# Recognizing an aromatic helical surface with a minibinder

A surface rich in tryptophan and phenylalanine poses a problem of shape: broad, rigid rings must be covered closely, while nearby charged groups need water or a polar partner. Such a site lay along the helices of L-2-amino-thiazoline-4-carboxylic acid hydrolase from unclassified Deltaproteobacteria, the target of an 85-residue, three-helix minibinder.

Target sequence: MASQDTNQSRRLTTSWWGDVKLALLTSWIGFWLLVGQLGFFAALGTIVQLKWRRLKGQPFAALPAPQSPREAASRKQSADAFVLYDVLSTRLGADRAYALVEQIVVEAGVRFMELVVPPIEKSEYDGLSDEERRAKLAGIAAGFPNIEVDGLQASAEVLSFNVVRCDFNQLGEAIERTQVSPAFCACDAVFFEQKRPEVSFERPHTLSTGSPHCDFCFRWRT

Starting binder: NDFEEMMKERMDEMEKIAEKIDEFMEELEEGDDDDEEIEEKIKEFFKKIMEELYKIMFDFLKDYFGLDDEDAEIITKFFLIVFLL

The predicted pose of the binder on its target:
Amino acid sequence: MASQDTNQSRRLTTSWWGDVKLALLTSWIGFWLLVGQLGFFAALGTIVQLKWRRLKGQPFAALPAPQSPREAASRKQSADAFVLYDVLSTRLGADRAYALVEQIVVEAGVRFMELVVPPIEKSEYDGLSDEERRAKLAGIAAGFPNIEVDGLQASAEVLSFNVVRCDFNQLGEAIERTQVSPAFCACDAVFFEQKRPEVSFERPHTLSTGSPHCDFCFRWRT
Amino acid sequence: NDFEEMMKERMDEMEKIAEKIDEFMEELEEGDDDDEEIEEKIKEFFKKIMEELYKIMFDFLKDYFGLDDEDAEIITKFFLIVFLL
Repeated sequence: MASQDTNQSRRLTTSWWGDVKLALLTSWIGFWLLVGQLGFFAALGTIVQLKWRRLKGQPFAALPAPQSPREAASRKQSADAFVLYDVLSTRLGADRAYALVEQIVVEAGVRFMELVVPPIEKSEYDGLSDEERRAKLAGIAAGFPNIEVDGLQASAEVLSFNVVRCDFNQLGEAIERTQVSPAFCACDAVFFEQKRPEVSFERPHTLSTGSPHCDFCFRWRT
Repeated sequence: NDFEEMMKERMDEMEKIAEKIDEFMEELEEGDDDDEEIEEKIKEFFKKIMEELYKIMFDFLKDYFGLDDEDAEIITKFFLIVFLL
């Protein structure tokens, strides 16, 4: 066994480069999506405005310091989307700005979720007790670092839980940009349909649309 | 249609870079390198990635906009500063 310090250093370096890869891929996709809607030079101008506003501390500078590492991480993950919405709204109006932000956020979110959400394959669940199924479901919920859940329920047929708090919705409320928060939710259905094909995903209610919780429900497709 | 083809090309280019990042991470995990060797490898890899991003954008600007070398170089350098900041 290599020394714990050596192994920890390698894992931290690898995790950091994984984050760099993700940031590079998602930023590249975001830029070219902007080019498609705005043209090359307007897209370049948009990212200049985005970077400048972020340097000035937008969108969260007026908020109190984050109260936890989780909130700090959620601020980092969402800041660009909130600022980009503001920059694009000026140029395109609110509806087109939202649509483009949603498209970019979905592309980034699907790639992030593939890294953090475990596989959901029926062969891994067959033969388990309901308690063991619930433990695996907790692992799925843990892949969403920005949420708090309750009501984990698992059977041979259905896996479900409620999201009772979402950092992205809370942050949208705090900066009076709740119209942006649904973009972060939009990637869930896209992700499960594309990357977890053995389950159907239903979530008819969300915090971002005014419900008291988001009701995640997975059923096996077979 | 032309946009979809352009997007596919831009995605293919970045996926190749992502593959090189994956290979680099594998080398770091499997190596016996000391800290100085790791630092040198990171520096060389970063330079390689920057050169590839430069070439991709420079060639795009010349091909798509017909810019001369001087204009393409200026805009490419500016893009890289903003993109990576």

All structures were computed, and every effect on binding was a model's judgment of the interface rather than a measurement. Substitutions were made in the binder, each time on the running best, which was initially the starting design.

## 1. p.Phe24Tyr

Phe24, in the binder's first helix, rested against target Trp17. With tyrosine there, predicted binding was essentially unchanged, and the substitution was not kept. The new ring had no stable contact with the target, suggesting that this particular packing was dispensable.

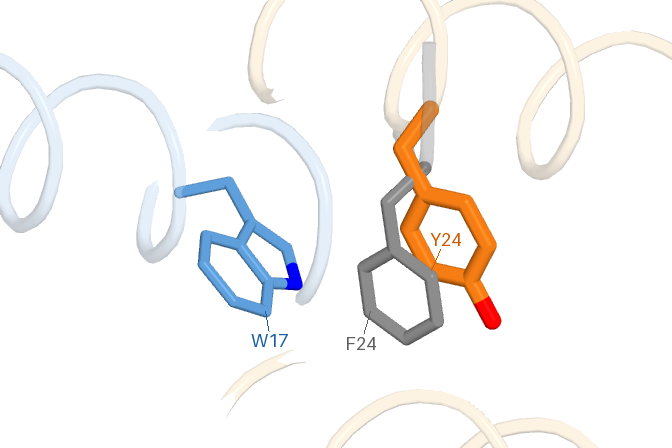
Substitution p.Phe24Tyr beside target Trp17, with the old side chain gray, the new one orange and target residues blue. Only one of the repeated predictions is pictured each time, with dashes for its possible hydrogen bonds; a bond that most other predictions lack is treated as absent in the text.

## 2. p.Glu13Trp + p.Met14Val

In helix 1, Glu13 grazed target Trp28, while Met14 lay across target Leu24, Leu25 and Trp28. Computed binding went down sharply. Trp13 found no lasting partner, Val14 exchanged Leu24 for target Ile29, and binder Met6 and Met7 lost some packing. A short, branched valine may have filled the space poorly, although neither substitution was tested alone.

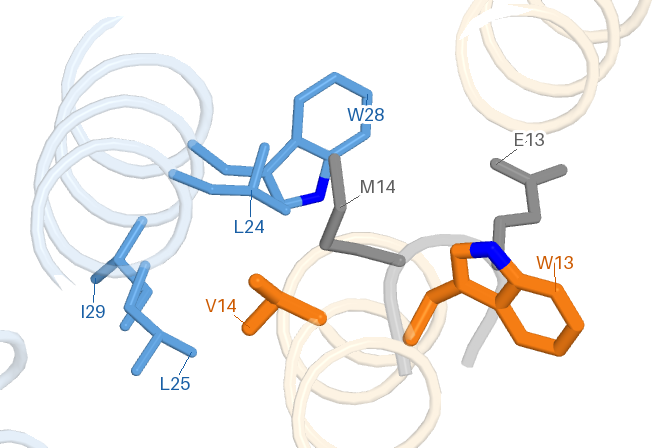
Substitutions p.Glu13Trp + p.Met14Val with target Leu24, Leu25, Trp28 and Ile29.

## 3. p.Asp32Lys + p.Phe79Met

The binder's loop residue Asp32 brushed target Arg10, and Phe79 in helix 3 met target Trp28 and Phe31. This design was a poorer predicted binder. Lys32 held no contact; Met79 kept Phe31 but left Trp28 for target Phe40 and Leu44. Either lost aromatic packing or a positive charge near the arginine could have been responsible.

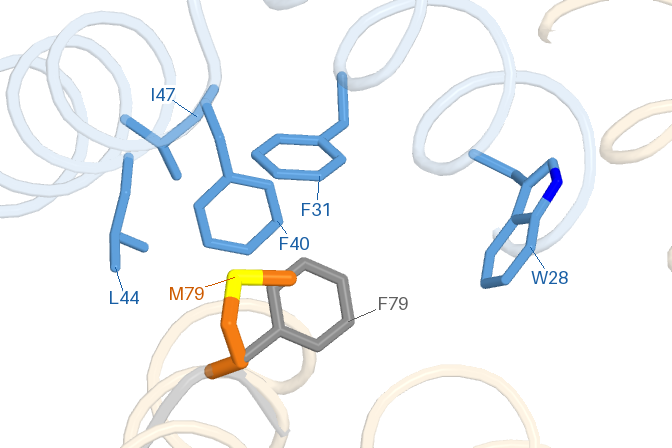
Substitution p.Phe79Met among target Trp28, Phe31, Phe40, Leu44 and Ile47.

## 4. p.Arg10Leu

The binder's own Arg10, in helix 1, lay against target Trp28 and Trp32 and made a backbone hydrogen bond to Trp28. Predicted binding was improved, and this design became the running best. Leu10 preserved those interactions, while binder Met11 gained Trp28 and Met6 and Met14 shed some packing. An uncharged side chain plausibly cost less to bury against the indole rings.

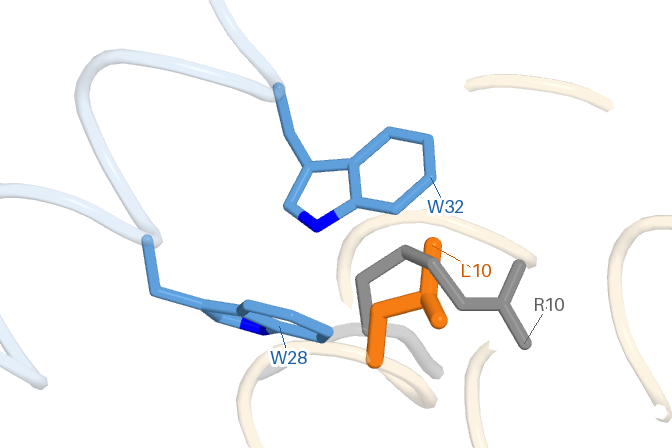
Substitution p.Arg10Leu with target Trp28 and Trp32.

## 5. p.Phe83Leu

Near the end of helix 3, Phe83 covered target Ser27 and Trp28. The leucine design scored far below the running best. Leu83 reached only Ser27, and binder Met11 also lost Trp28, amid other shifts. Hydrophobicity alone was apparently insufficient without the reach and flat face of the ring.

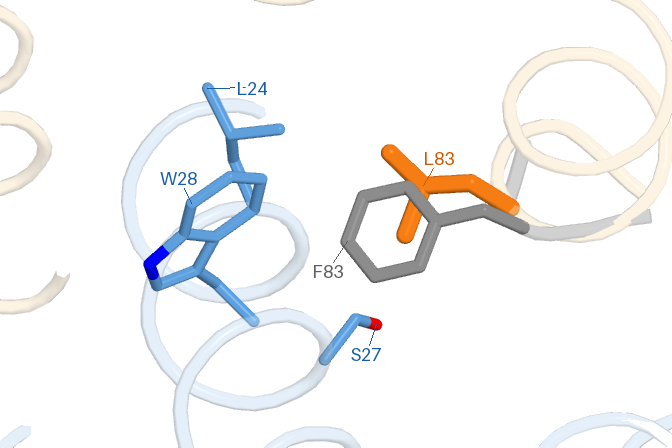
Substitution p.Phe83Leu near target Leu24, Ser27 and Trp28.

## 6. p.Phe60Met + p.Phe79Val

Phe60 in helix 2 contacted target Trp32 and Phe40, and Phe79 adjoined target Trp28 and Phe31. Predicted binding was greatly reduced. The binder could not be placed reliably, so new contacts were unknown. Removing both rings may have dismantled an aromatic cluster shared between the proteins.

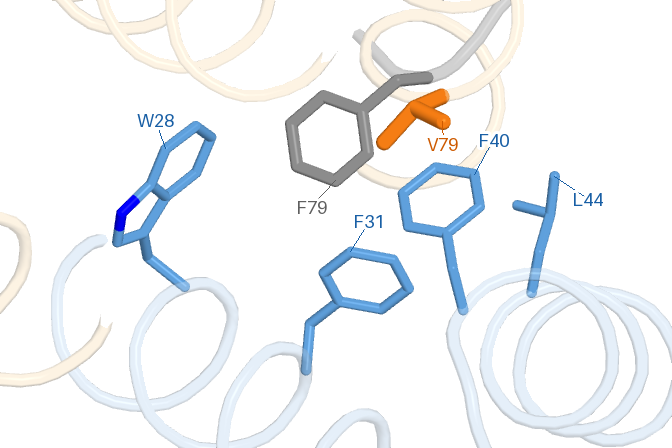
Substitution p.Phe79Val with target Trp28, Phe31, Phe40 and Leu44.

## 7. p.Asp35Glu + p.Ile49Val

In helix 2, Asp35 skimmed target Thr6 and Ser9, whereas Ile49 had no regular partner on the target. Computed binding stayed about level, and the pair was not retained. Neither new residue engaged the target steadily, consistent with conservative changes outside the main contact surface.

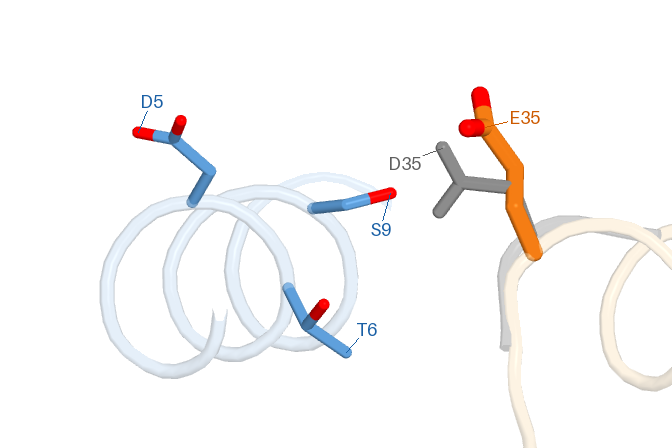
Substitution p.Asp35Glu near target Asp5, Thr6 and Ser9.

## 8. p.Asp35Glu

Here Asp35, with its faint contacts to target Thr6 and Ser9, was replaced alone. The design scored about the same as the running best, which stayed in place. Glu35 again found no stable partner; the longer side chain probably left its charge in water.

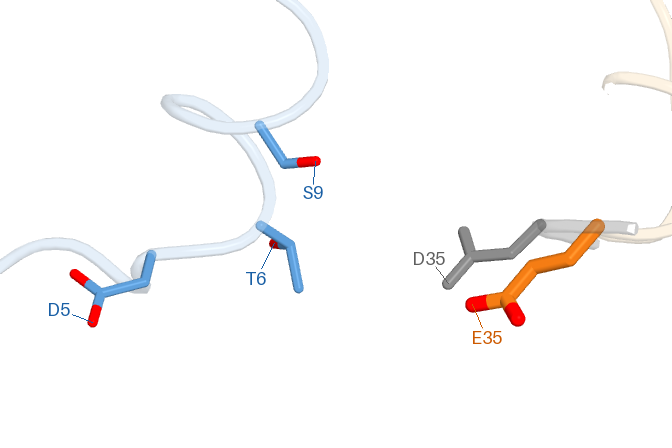
The single substitution p.Asp35Glu with target Asp5, Thr6 and Ser9.

## 9. p.Leu10Ile + p.Phe79Tyr

Binder Leu10 and Phe79 both leaned on target Trp28, the former also meeting Trp32 and the latter Phe31. The design was predicted to bind much worse, and no dependable arrangement emerged. Isoleucine's branching near the backbone or burial of the tyrosine hydroxyl might have disturbed the fit, but their effects could not be separated.

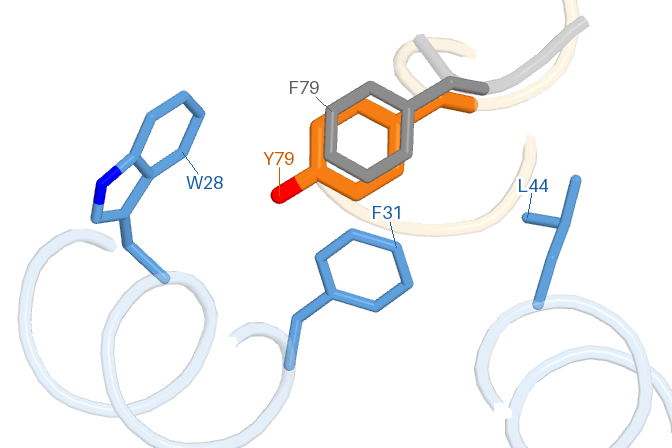
Substitution p.Phe79Tyr beside target Trp28, Phe31 and Leu44.

## 10. p.Phe45Trp

Phe45 in helix 2 sat against target Trp17. With the larger ring, computed binding went down steeply. Trp45 still touched Trp17, but binder Leu28 and Gly31 lost their backbone hydrogen bonds to target Arg10. The added bulk may have pushed the end of helix 1 and its loop out of position.

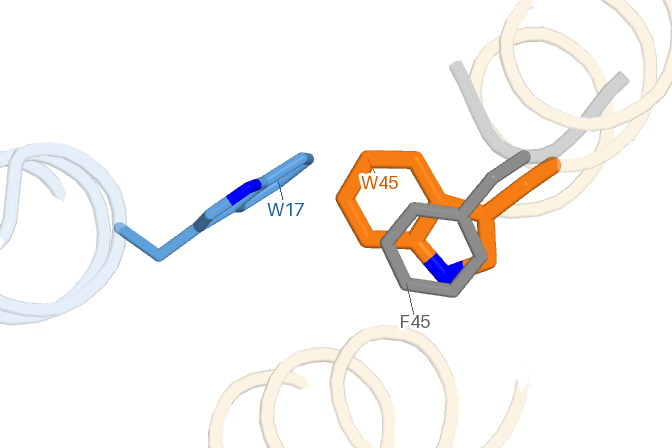
Substitution p.Phe45Trp with target Trp17.

## 11. p.Phe46Met

Phe46, next along helix 2, had no persistent contact with the target. Methionine left predicted binding about unchanged and was not carried forward. Met46 did reach target Trp17, but the added contact seemingly brought little net benefit.

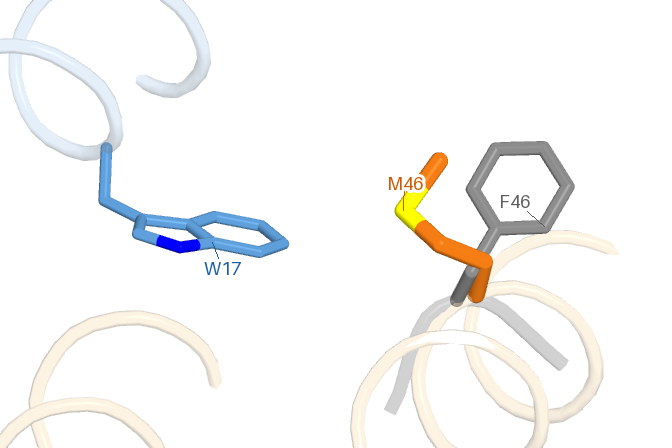
Substitution p.Phe46Met near target Trp17.

## 12. p.Asp32Tyr + p.Asp33Trp

In the binder's loop, Asp32 lightly touched target Arg10, and Asp33 made a backbone hydrogen bond to it. The design scored roughly level with the running best and was set aside. Both rings merely grazed Arg10, with Trp33 also brushing target Thr6. Hydrogen bonds from binder positions 28 and 33 disappeared, so the contacts did not readily explain the tolerance.

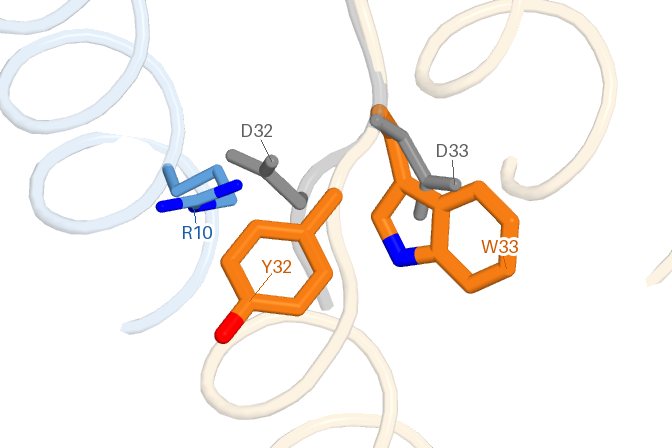
Substitutions p.Asp32Tyr + p.Asp33Trp beside target Arg10.

## 13. p.Phe78His + p.Phe79Glu

On helix 3, Phe78 covered target Leu44 and Val48, while Phe79 met target Trp28 and Phe31. This was a far poorer predicted binder, whose position on the target was uncertain. Polar groups, especially a carboxylate, would probably have been costly to strip of water against this nonpolar patch.

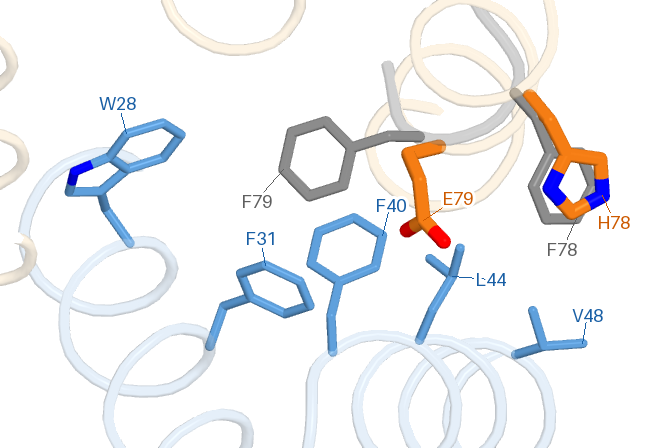
Substitutions p.Phe78His + p.Phe79Glu, overlaid on the earlier design's pose, with target Trp28, Phe31, Phe40, Leu44 and Val48.

## 14. p.Phe3Glu + p.Ile42Leu

Phe3, early in helix 1, lay over target Val35 and Gly36; Ile42 in helix 2 touched target Thr13. Predicted binding was severely reduced, and the modelled complex was too uncertain to assign contacts. Replacing a ring with a charge on a nonpolar surface seemed the likelier cause, though Leu42 could have contributed.

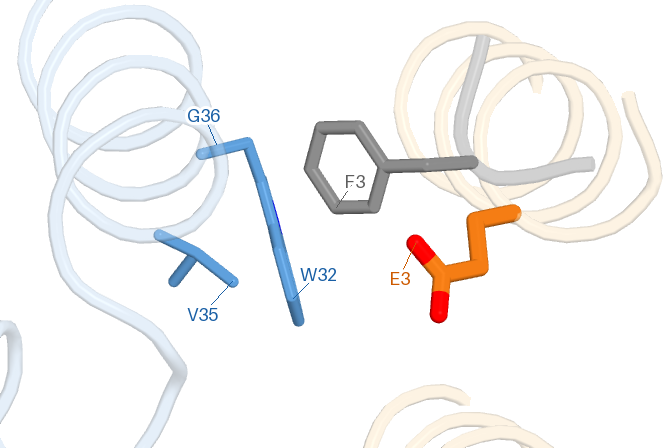
Substitution p.Phe3Glu, overlaid on the earlier design's pose, with target Trp32, Val35 and Gly36.

## 15. p.Met7Gln + p.Phe83Ser

Met7 in helix 1 contacted target Trp32 and Leu33, and Phe83 rested on target Ser27 and Trp28. The design scored far below the running best. Gln7 hydrogen-bonded to the Trp32 backbone, while Ser83 only skimmed target Lys51. As in design 5, losing the ring at position 83 offered a plausible explanation, although here it was not isolated.

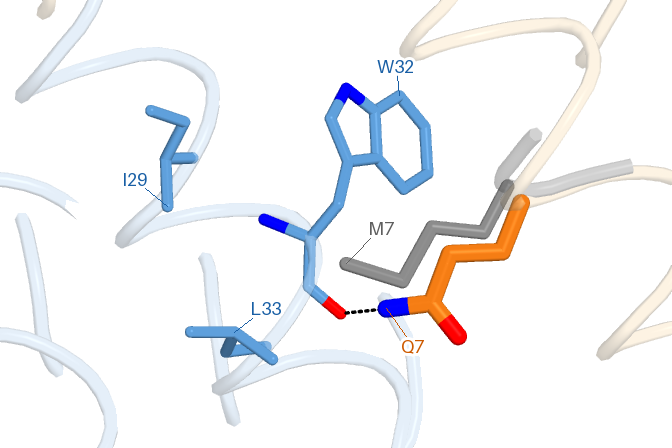
Substitution p.Met7Gln with target Ile29, Trp32 and Leu33.

## 16. p.Leu10Gln + p.Ile42Ser

Binder Leu10 lay against target Trp28 and Trp32, and Ile42 against target Thr13. Computed binding went up, making this the running best. Gln10 kept the packing and the backbone hydrogen bond to Trp28, Ser42 lightly touched target Thr13 and Trp17, and binder Met6, Met7 and Met14 gained packing. Glutamine, like leucine, fitted the idea that position 10 preferred a neutral side chain, but neither substitution could be credited alone.

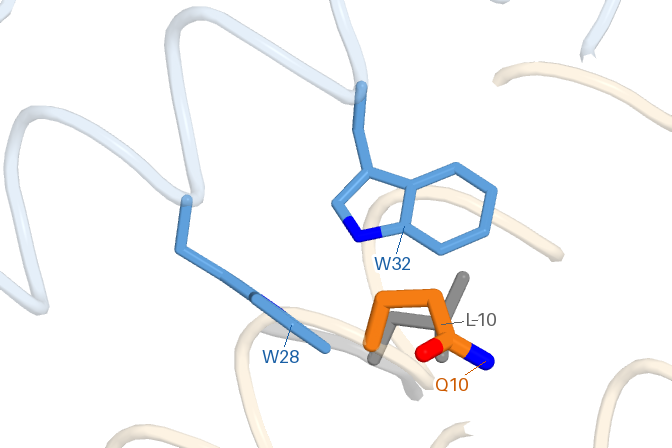
Substitution p.Leu10Gln beside target Trp28 and Trp32.

## 17. p.Met11Tyr

Met11 in helix 1 spanned target Trp28, Ile29 and Trp32. Predicted binding hardly moved, and methionine was retained. Tyr11 contacted only Ile29, suggesting that neighbouring binder residues covered the tryptophans adequately.

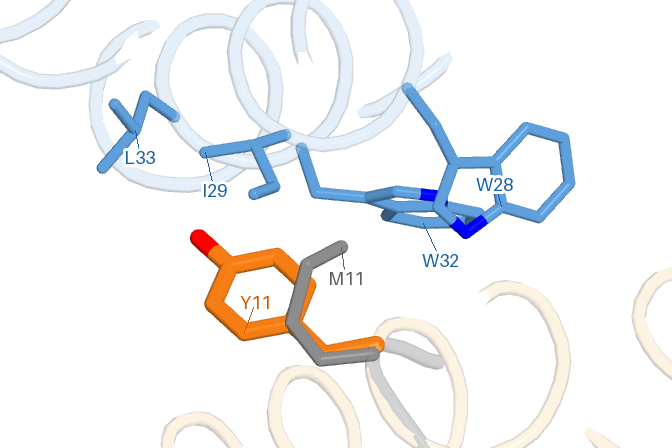
Substitution p.Met11Tyr with target Trp28, Ile29, Trp32 and Leu33.

## 18. p.Met7Lys + p.Phe65Glu

Met7 touched target Ile29, Trp32 and Leu33, while Phe65 in helix 2 met target Phe40 and Phe41. The design was predicted to bind better and became the running best. Lys7 only brushed target Trp32, Leu33 and Glu107, and Glu65 scarcely reached the phenylalanines. Attraction between Lys7 and Glu107 might have helped, but such faint contacts did not explain the gain or show which substitution supplied it.

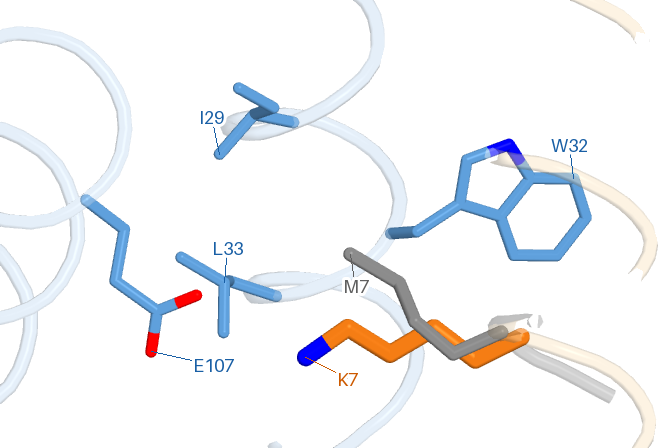
Substitution p.Met7Lys near target Ile29, Trp32, Leu33 and Glu107.

## What the target asked of a binder

Design 18 was the best overall. It carried p.Met7Lys + p.Arg10Gln + p.Ile42Ser + p.Phe65Glu and was predicted to bind far better than the start, with a confidently modelled interface.

Final binder: NDFEEMKKEQMDEMEKIAEKIDEFMEELEEGDDDDEEIEEKSKEFFKKIMEELYKIMFDFLKDYEGLDDEDAEIITKFFLIVFLL

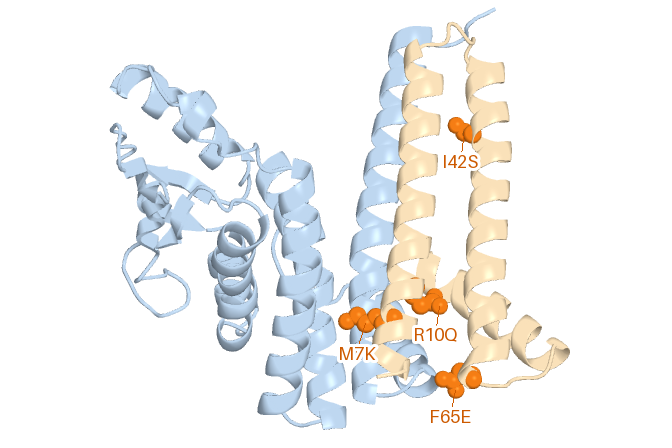
The final complex, with the target pale blue, the binder pale orange and side chains differing from the start as orange spheres.

The predictions favored a nonpolar cover over target Trp28 and its neighbours. The clearest case was phenylalanine at binder position 83. Every design replacing binder Phe79 also scored lower, though always with another substitution present; support for keeping Phe3, Met14, Phe60 and Phe78 likewise came from paired changes. At position 10, the predictions favored neutral leucine or, together with Ser42, glutamine.

Around target Trp17, they favored phenylalanine over tryptophan at binder position 45. In the final model, binder Ser42 hydrogen-bonded to Trp17, and Leu28, Gly31 and Asp33 made backbone hydrogen bonds to target Arg10. Binder Glu15 and Asp22 formed salt bridges with target Arg111 and Lys21, respectively, although neither was varied.

Binder positions 11, 24, 35 and 46 tolerated the substitutions tried, and positions 7 and 65 accepted charges as a pair. The changes to avoid, by these predictions, were shrinking the ring at 83, enlarging the one at 45 and, less certainly, introducing polar groups at 3, 78 or 79.